# Mutating a nanobody against an Aspergillus ABM domain-containing protein

Target, an ABM domain-containing protein from Aspergillus: MAEIHLIATLRPAPGKAAEVHPSHFLPRFALRRSLFTDLQLRQILCETAENVEQLEPSCLTFLLTECRRPDDTIEFKVIERWASQEALEQHQHKSWLRTMYTAFDERDLLAGPEEIEMLKVISGFTTR

Starting nanobody: DVQLVESGGGLVNPGGSLRLSCAASGRTSSKDAIGWFRQAPGKEREFVVAINDRHIFRDAVSLEGRFTISRDNAKNTVYLQINSLRPEDTAVYYCASSSTKDPVLWPNPGSYDYWGQGTLVTVSS

The two are predicted to dock like this:
Amino acid sequence: MAEIHLIATLRPAPGKAAEVHPSHFLPRFALRRSLFTDLQLRQILCETAENVEQLEPSCLTFLLTECRRPDDTIEFKVIERWASQEALEQHQHKSWLRTMYTAFDERDLLAGPEEIEMLKVISGFTTR
Amino acid sequence: DVQLVESGGGLVNPGGSLRLSCAASGRTSSKDAIGWFRQAPGKEREFVVAINDRHIFRDAVSLEGRFTISRDNAKNTVYLQINSLRPEDTAVYYCASSSTKDPVLWPNPGSYDYWGQGTLVTVSS
């Protein structure tokens, strides 16, 4: 069966400017949410990587990586290798993955849709 | 049922740009995928890119970042921006709609329930 290689890109929602009230007021819950989106997204993606490692032996590679863009924003890239298209399809139906996407929507964690790029290996190796 | 109408095709010079539109009507949902395909003369239909409210899916090997997809939910319209046009981009471009939520199935034309009639893009020599 042909292995599937892809990269998924997730961009945290941008922080929003917030008016700062005098220090004697309690924190505003909604304003703090926008300041922590990259941390929340990172935490959820780490949990997903652990679930994939523990529960999906047909996933051959699952690397959560991050980089800082020139505009000082964080971008997450997940480097994935699956034993077959069937393995990846089964992954897409996992209930904990659907819960992850629901959390992204409910907490407004993403700046836009997750981008998925299907890759064709033309040369190289993964492990010696 | 879903109705899809493509527009924006035409004749352009190499290096030019076009923006194609796929206007959707009927029983639509932002969760449905809208995919763009193209078919050049004498060739098989080729997947370009697809989008829904959660994912964008592209075949990076086939596309050098010259194609950008976006969506305007208020107008129920998906756009395909094509930059740096080349003669090999000459094709009829189709949009299609799929209720399949699994992005790995979107490159398969059989995953799409509804198709537009296509818009011709011609890139001159």

All structures here, and every verdict on whether a mutation strengthened, weakened or preserved binding, were computed rather than measured.

## CDR2 and position 102 of CDR3

The first mutant was Asn52→Arg/Asp102→Ser. The binder's Asn52, in CDR2, only grazed target Pro113, while Asp102, in CDR3, rested against target Gln92. With these mutations, interaction with the target was predicted to be strongly disfavoured, and the starting design remained the reference, the best design so far. No reliable binding arrangement emerged, so there were no contacts to explain the loss or assign it to either mutation.

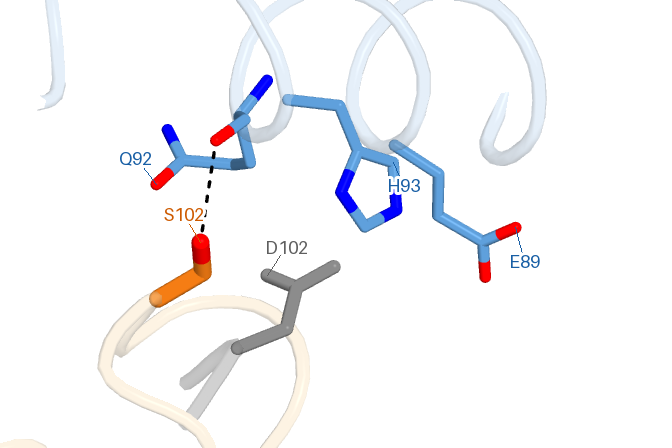
Asp102→Ser near target Glu89, Gln92 and His93, with the old side chain in gray, the new one in orange and target residues in blue. Here and below, any dashes link polar atoms that lie close in one sampled model; the text counts only contacts that most of the models share.

Phe57→Ile replaced a CDR2 ring that lay against target Ile116 and Met118. The prediction made this binder far less potent than the reference, and could not place it on the target with confidence. Isoleucine is also hydrophobic, so this patch probably needed the reach or flat face of the ring as well.

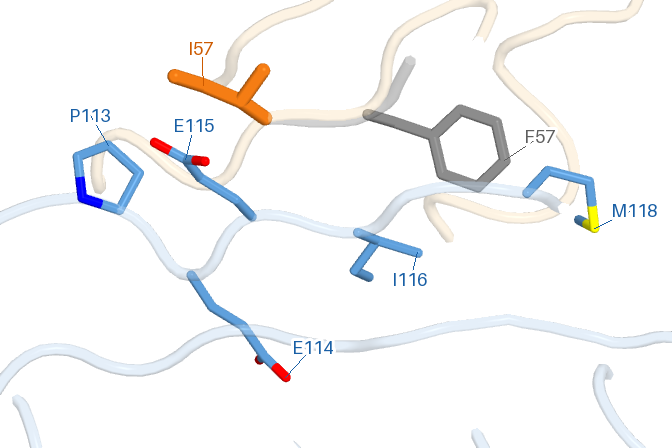
Phe57→Ile overlaid on the earlier pose, with target Pro113, Glu114, Glu115, Ile116 and Met118.

His55→Gly removed a CDR2 side chain that hydrogen-bonded to target Tyr101 and Glu114 and nestled against them and Ile116. This was likely a major setback, and the modelled complex was again uncertain. Glycine presumably left a gap between the target's helix and strand, while also making the loop more flexible.

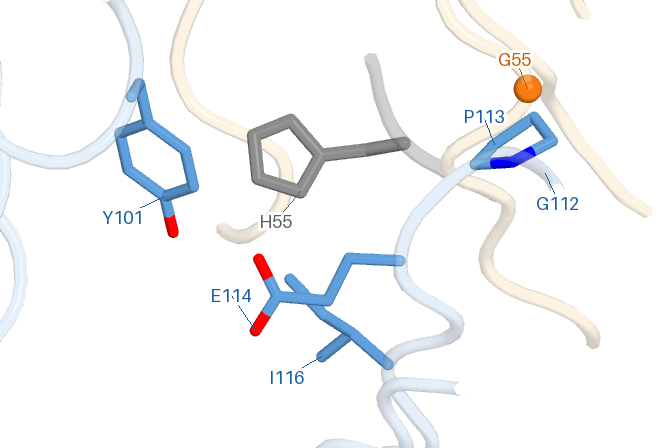
His55→Gly overlaid on the earlier pose, near target Tyr101, Glu114 and Ile116.

His55→Phe/Arg58→Lys changed the same histidine along with CDR2's Arg58, which leaned on target Glu117 and formed backbone hydrogen bonds with Ile116 and Met118. The mutant gained predicted affinity and became the reference, carrying both mutations forward.

Phe55 touched the same target residues as histidine, without the hydrogen bonds. Lys58 kept arginine's contacts and added a salt bridge to target Glu115. A more hydrophobic ring may have suited the space beside Tyr101, and the shorter lysine may have placed its charge better, but neither mutation was tested alone.

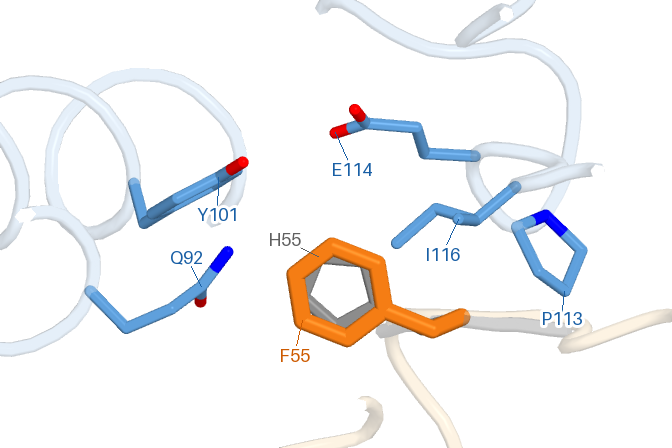
His55→Phe among target Gln92, Tyr101, Pro113, Glu114 and Ile116.

Phe55→Arg/Asp102→Ser replaced the new ring, seated against target Tyr101, Glu114 and Ile116, and the aspartate beside target Gln92. Per the model, the pair probably lowered affinity a great deal. Arg55 reached the same neighbours as phenylalanine, while Ser102 only brushed Gln92. Partly burying a charge at 55 could have been costly, as could thinning the contact at 102, and the two effects could not be separated.

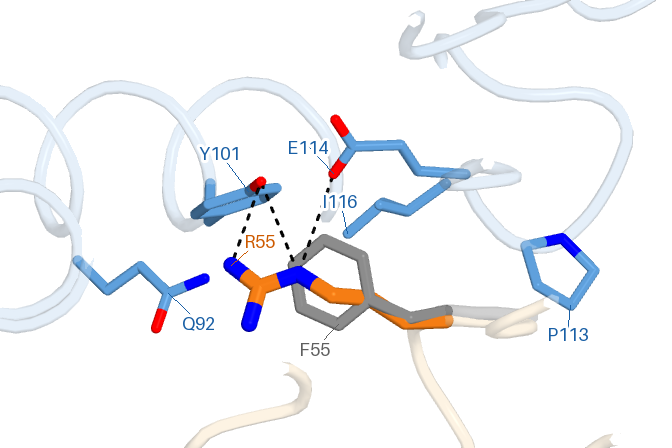
Phe55→Arg with target Tyr101, Glu114 and Ile116 nearby.

## CDR2 along the target's strand

Ile56→Phe enlarged a binder residue that touched target Pro113 and Glu115 while its backbone hydrogen-bonded to those of Glu114 and Ile116. Under this mutation, the modelled interaction was disfavoured. Phe56 retained the backbone pairing and the Glu115 contact but lost Pro113. Isoleucine branches close to the backbone and favours an extended strand, so it probably fitted here better than a bulky ring.

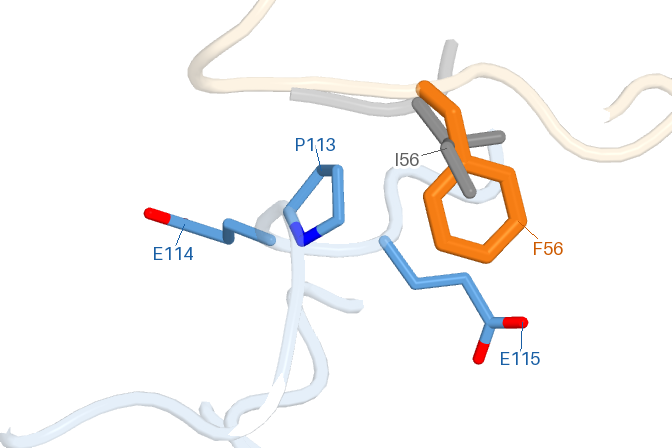
Ile56→Phe beside target Pro113, Glu114 and Glu115.

Asp59→Ile put a hydrophobic side chain at a CDR2 position that made only glancing contact with target Met118. The binder was predicted to be about as potent as the reference, and the mutation was not kept. Ile59 hardly reached Met118 either, although the binder's framework residue Ala60 picked up contact with target Glu117. Position 59 seemed too peripheral for extra hydrophobic surface to pay.

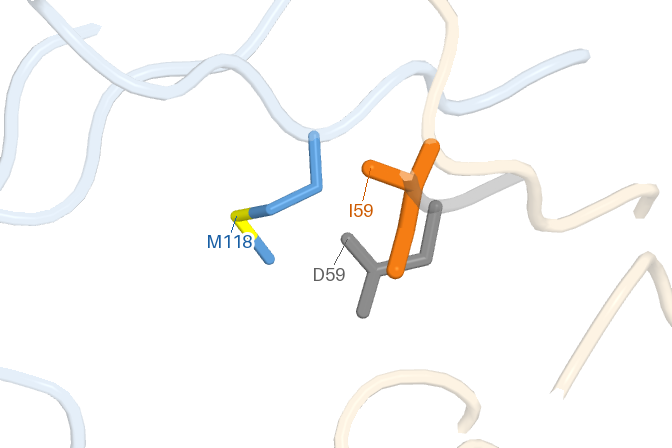
Asp59→Ile and target Met118.

Ile56→Pro returned to the binder residue that lay on target Pro113 and Glu115 and paired with the target's backbone. The computation marked it as a likely severe setback, with no trustworthy docked structure. Proline lacks the amide hydrogen that a strand donates to its partner, and its ring restricts the backbone, so it probably disrupted the pairing.

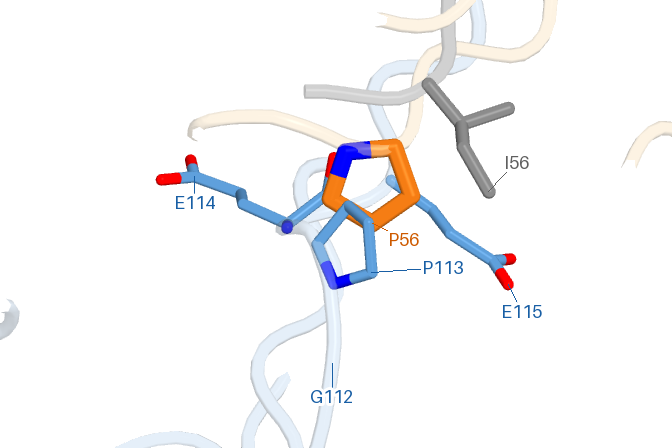
Ile56→Pro overlaid on the earlier pose, with target Gly112, Pro113, Glu114 and Glu115.

Asp59→Ser swapped the aspartate at the fringe of target Met118 for a small, neutral residue. This mutant roughly kept its predicted affinity, and the reference stood. Ser59 still only skimmed Met118, and a backbone hydrogen bond appeared between the binder's Val104 and target Gln85, to no clear benefit. With both serine and isoleucine tolerated, the negative charge at 59 looked dispensable.

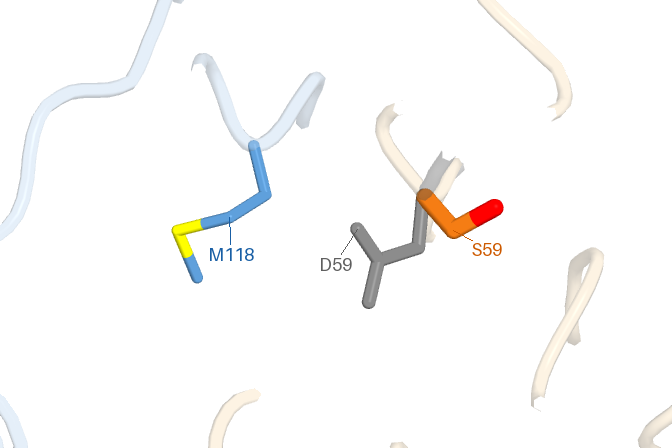
Asp59→Ser and target Met118.

Phe55→Lys put a flexible, charged chain where the binder's ring met target Tyr101, Glu114 and Ile116. According to the model, it probably lowered affinity. Lys55 kept those neighbours and hydrogen-bonded to Tyr101, while the binder's Asp102 now sat close to target Glu89, another negative charge. The added bond apparently did not make up for trading a broad ring for a charge that prefers water.

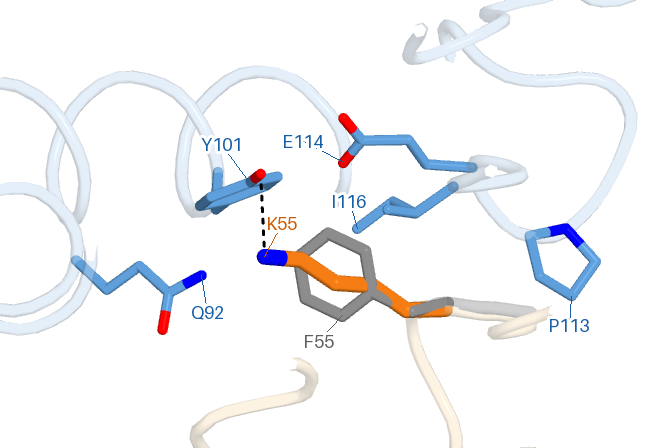
Phe55→Lys among target Gln92, Tyr101, Pro113, Glu114 and Ile116.

Phe55→Trp offered the same target residues, Tyr101, Glu114 and Ile116, a larger ring. Interaction was predicted to be essentially unaffected, so phenylalanine stayed. Trp55 preserved the packing and hydrogen-bonded to Tyr101 and Glu114, which suggested that an aromatic face mattered more here than polar bonds. The binder's Asp102 again approached target Glu89, so that repulsion alone was unlikely to explain the lysine result.

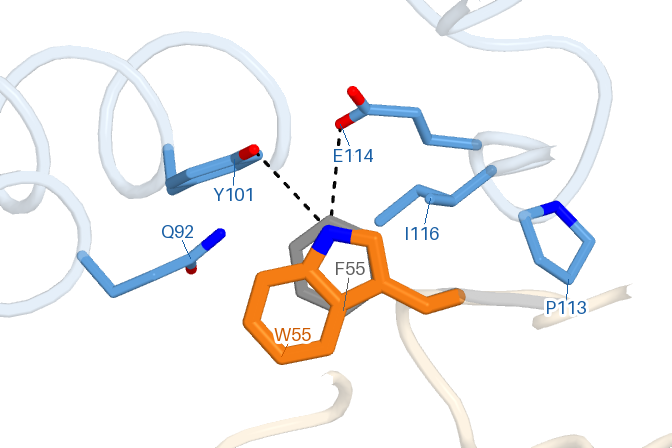
Phe55→Trp with target Tyr101, Glu114 and Ile116 nearby.

Arg54→Ile/Lys58→Ile removed positive charges from CDR2. Arg54 had lain against target Tyr101 and formed a salt bridge with Asp105, while Lys58 had bridged to target Glu115 and touched Glu117. In the prediction, the pair rendered the binder much less potent than the reference.

The isoleucines maintained the backbone hydrogen bonds, and Ile58 still met Glu117, but the salt bridges and position 54's contact with Tyr101 vanished, and the binder shifted on the target. Charge pairing probably mattered on this acidic surface, though each position's share was unresolved.

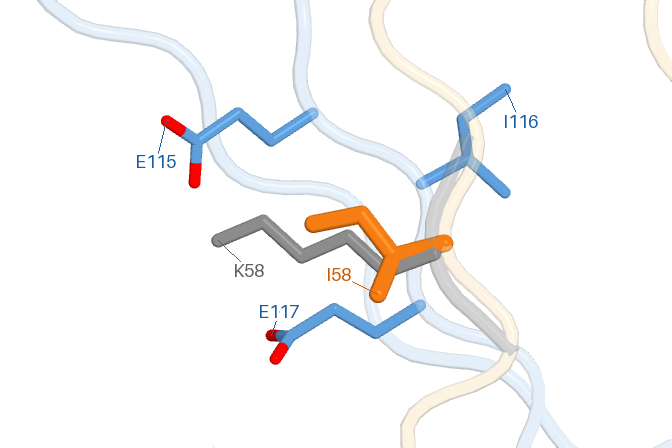
Lys58→Ile beside target Glu115, Ile116 and Glu117.

## The helix-facing CDR3 and the strand-facing CDR2

Asp102→Ile replaced the CDR3 aspartate that rested on Gln92, in a target helix. By the prediction this was likely an improvement, and the mutant became the reference, with Ile102 joining Phe55 and Lys58.

Ile102 spread across target Glu89, Gln92 and His93. Its neighbours in the loop engaged further too: Pro103 met target Gln92, and Val104 touched target Gln85 and made a backbone hydrogen bond to Gln92. Exchanging a negative charge near Glu89 for nonpolar surface plausibly let the loop settle against the helix. Even polar residues such as glutamate and glutamine have carbon stems that a hydrophobic side chain can cover.

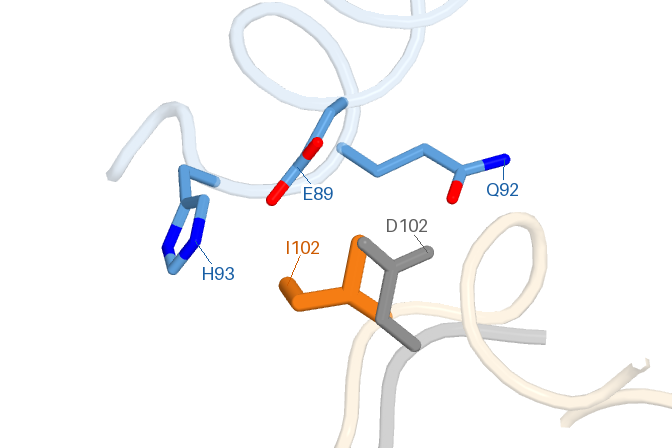
Asp102→Ile beside target Glu89, Gln92 and His93.

Ile56→Gly stripped away the binder side chain that contacted target Pro113 and Glu115. The mutant lost much of its predicted affinity, and its placement became unreliable. Glycine can still form backbone hydrogen bonds, but it offers little packing and much flexibility. Together with the phenylalanine and proline results, this suggested that position 56 needed both a well-fitting side chain and a backbone suited to a strand.

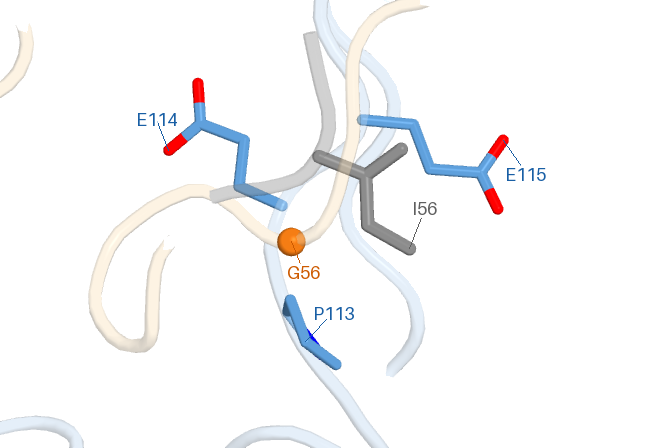
Ile56→Gly overlaid on the earlier pose, with target Pro113, Glu114 and Glu115.

Asp59→Lys/Leu105→Phe altered the binder aspartate that grazed target Met118 and a CDR3 leucine that sat against target Glu89. The model indicated that affinity probably fell sharply. The nanobody took up a different pose, with Lys59 making no consistent contact and Phe105 meeting target His91, Gln92 and Ile116. The earlier tolerance at 59 made the larger ring the more natural suspect, but lysine was never tested there alone.

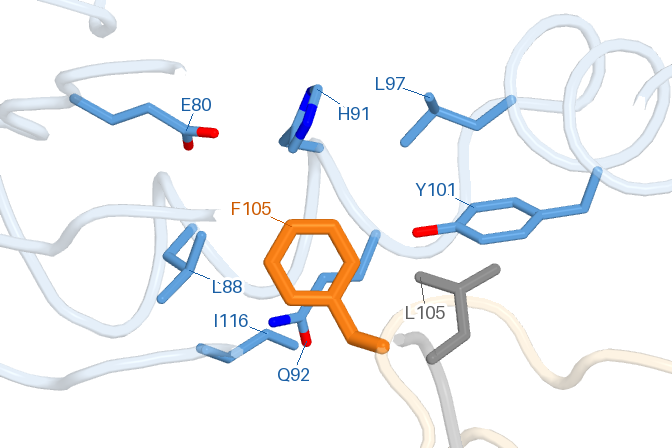
Leu105→Phe with the old binder overlaid on the new pose, near target Leu88, His91, Gln92 and Ile116.

Asn52→Glu introduced a negative charge at a CDR2 position that scarcely touched target Pro113. Interaction was computed to be heavily disfavoured. Glu52 made no stable contact with the target, and the changes appeared elsewhere. The binder's Leu63, Ile102 and Pro103 lost touch with target Glu117, Gln92 and Ile116 respectively, while its Ala60 gained contact with Glu117.

Direct contacts at 52 did not explain so large an effect. Asparagine may have supported the shape of the binding loops, which would also fit the earlier mutant containing Arg52.

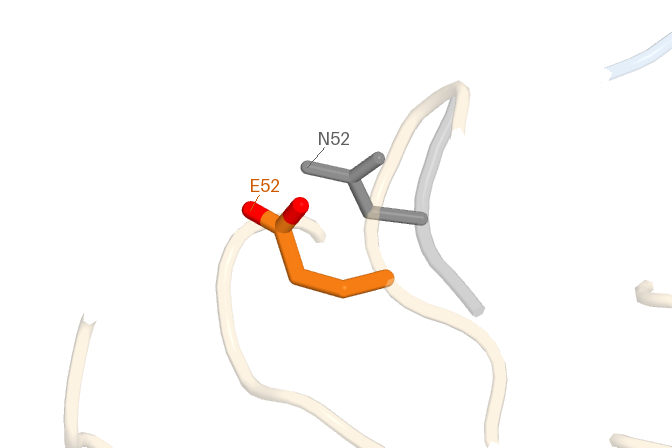
Asn52→Glu, with no target residue near enough to be drawn.

## The whole interface

The best design was His55→Phe/Arg58→Lys/Asp102→Ile. It was predicted to bind far better than the starting nanobody, and its interface was modelled with confidence.

Final sequence: DVQLVESGGGLVNPGGSLRLSCAASGRTSSKDAIGWFRQAPGKEREFVVAINDRFIFKDAVSLEGRFTISRDNAKNTVYLQINSLRPEDTAVYYCASSSTKIPVLWPNPGSYDYWGQGTLVTVSS

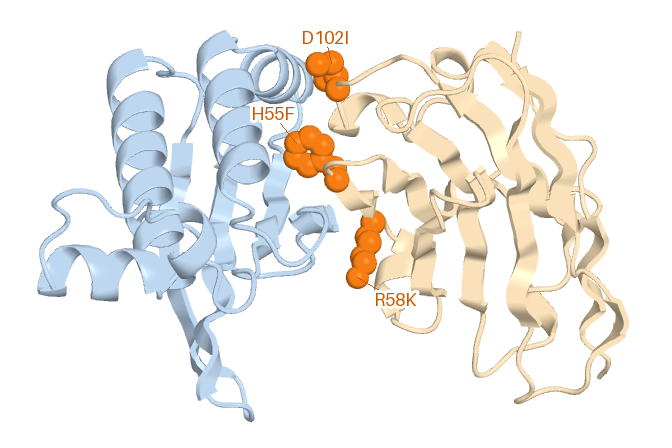
The final complex, with the target in pale blue, the binder in pale orange and the side chains that differ from the start as orange spheres.

The predictions favoured a binder whose CDR2 residues 54 to 58 paired, backbone to backbone, with the target strand from Glu114 to Met118. That stretch did best with positive ends: Arg54 for target Asp105 and Lys58 for target Glu115. Between them, the preferred side chains were phenylalanine or tryptophan at 55 beside target Tyr101, isoleucine at 56 against target Pro113 and Glu115, and phenylalanine at 57 over target Ile116 and Met118. In CDR3, the predictions favoured a nonpolar run of Ile102, Pro103, Val104 and Leu105 along the target helix around Glu89 and Gln92.

Binder position 59 accepted isoleucine or serine without predicted gain. The changes to avoid were glycine or lysine at 55, glycine, proline or phenylalanine at 56, isoleucine at 57, and removing the positive charges at 54 and 58 together. Arg55 and Phe105 were suspect, though seen only in double mutants, and Asn52 was best left alone despite hardly touching the target.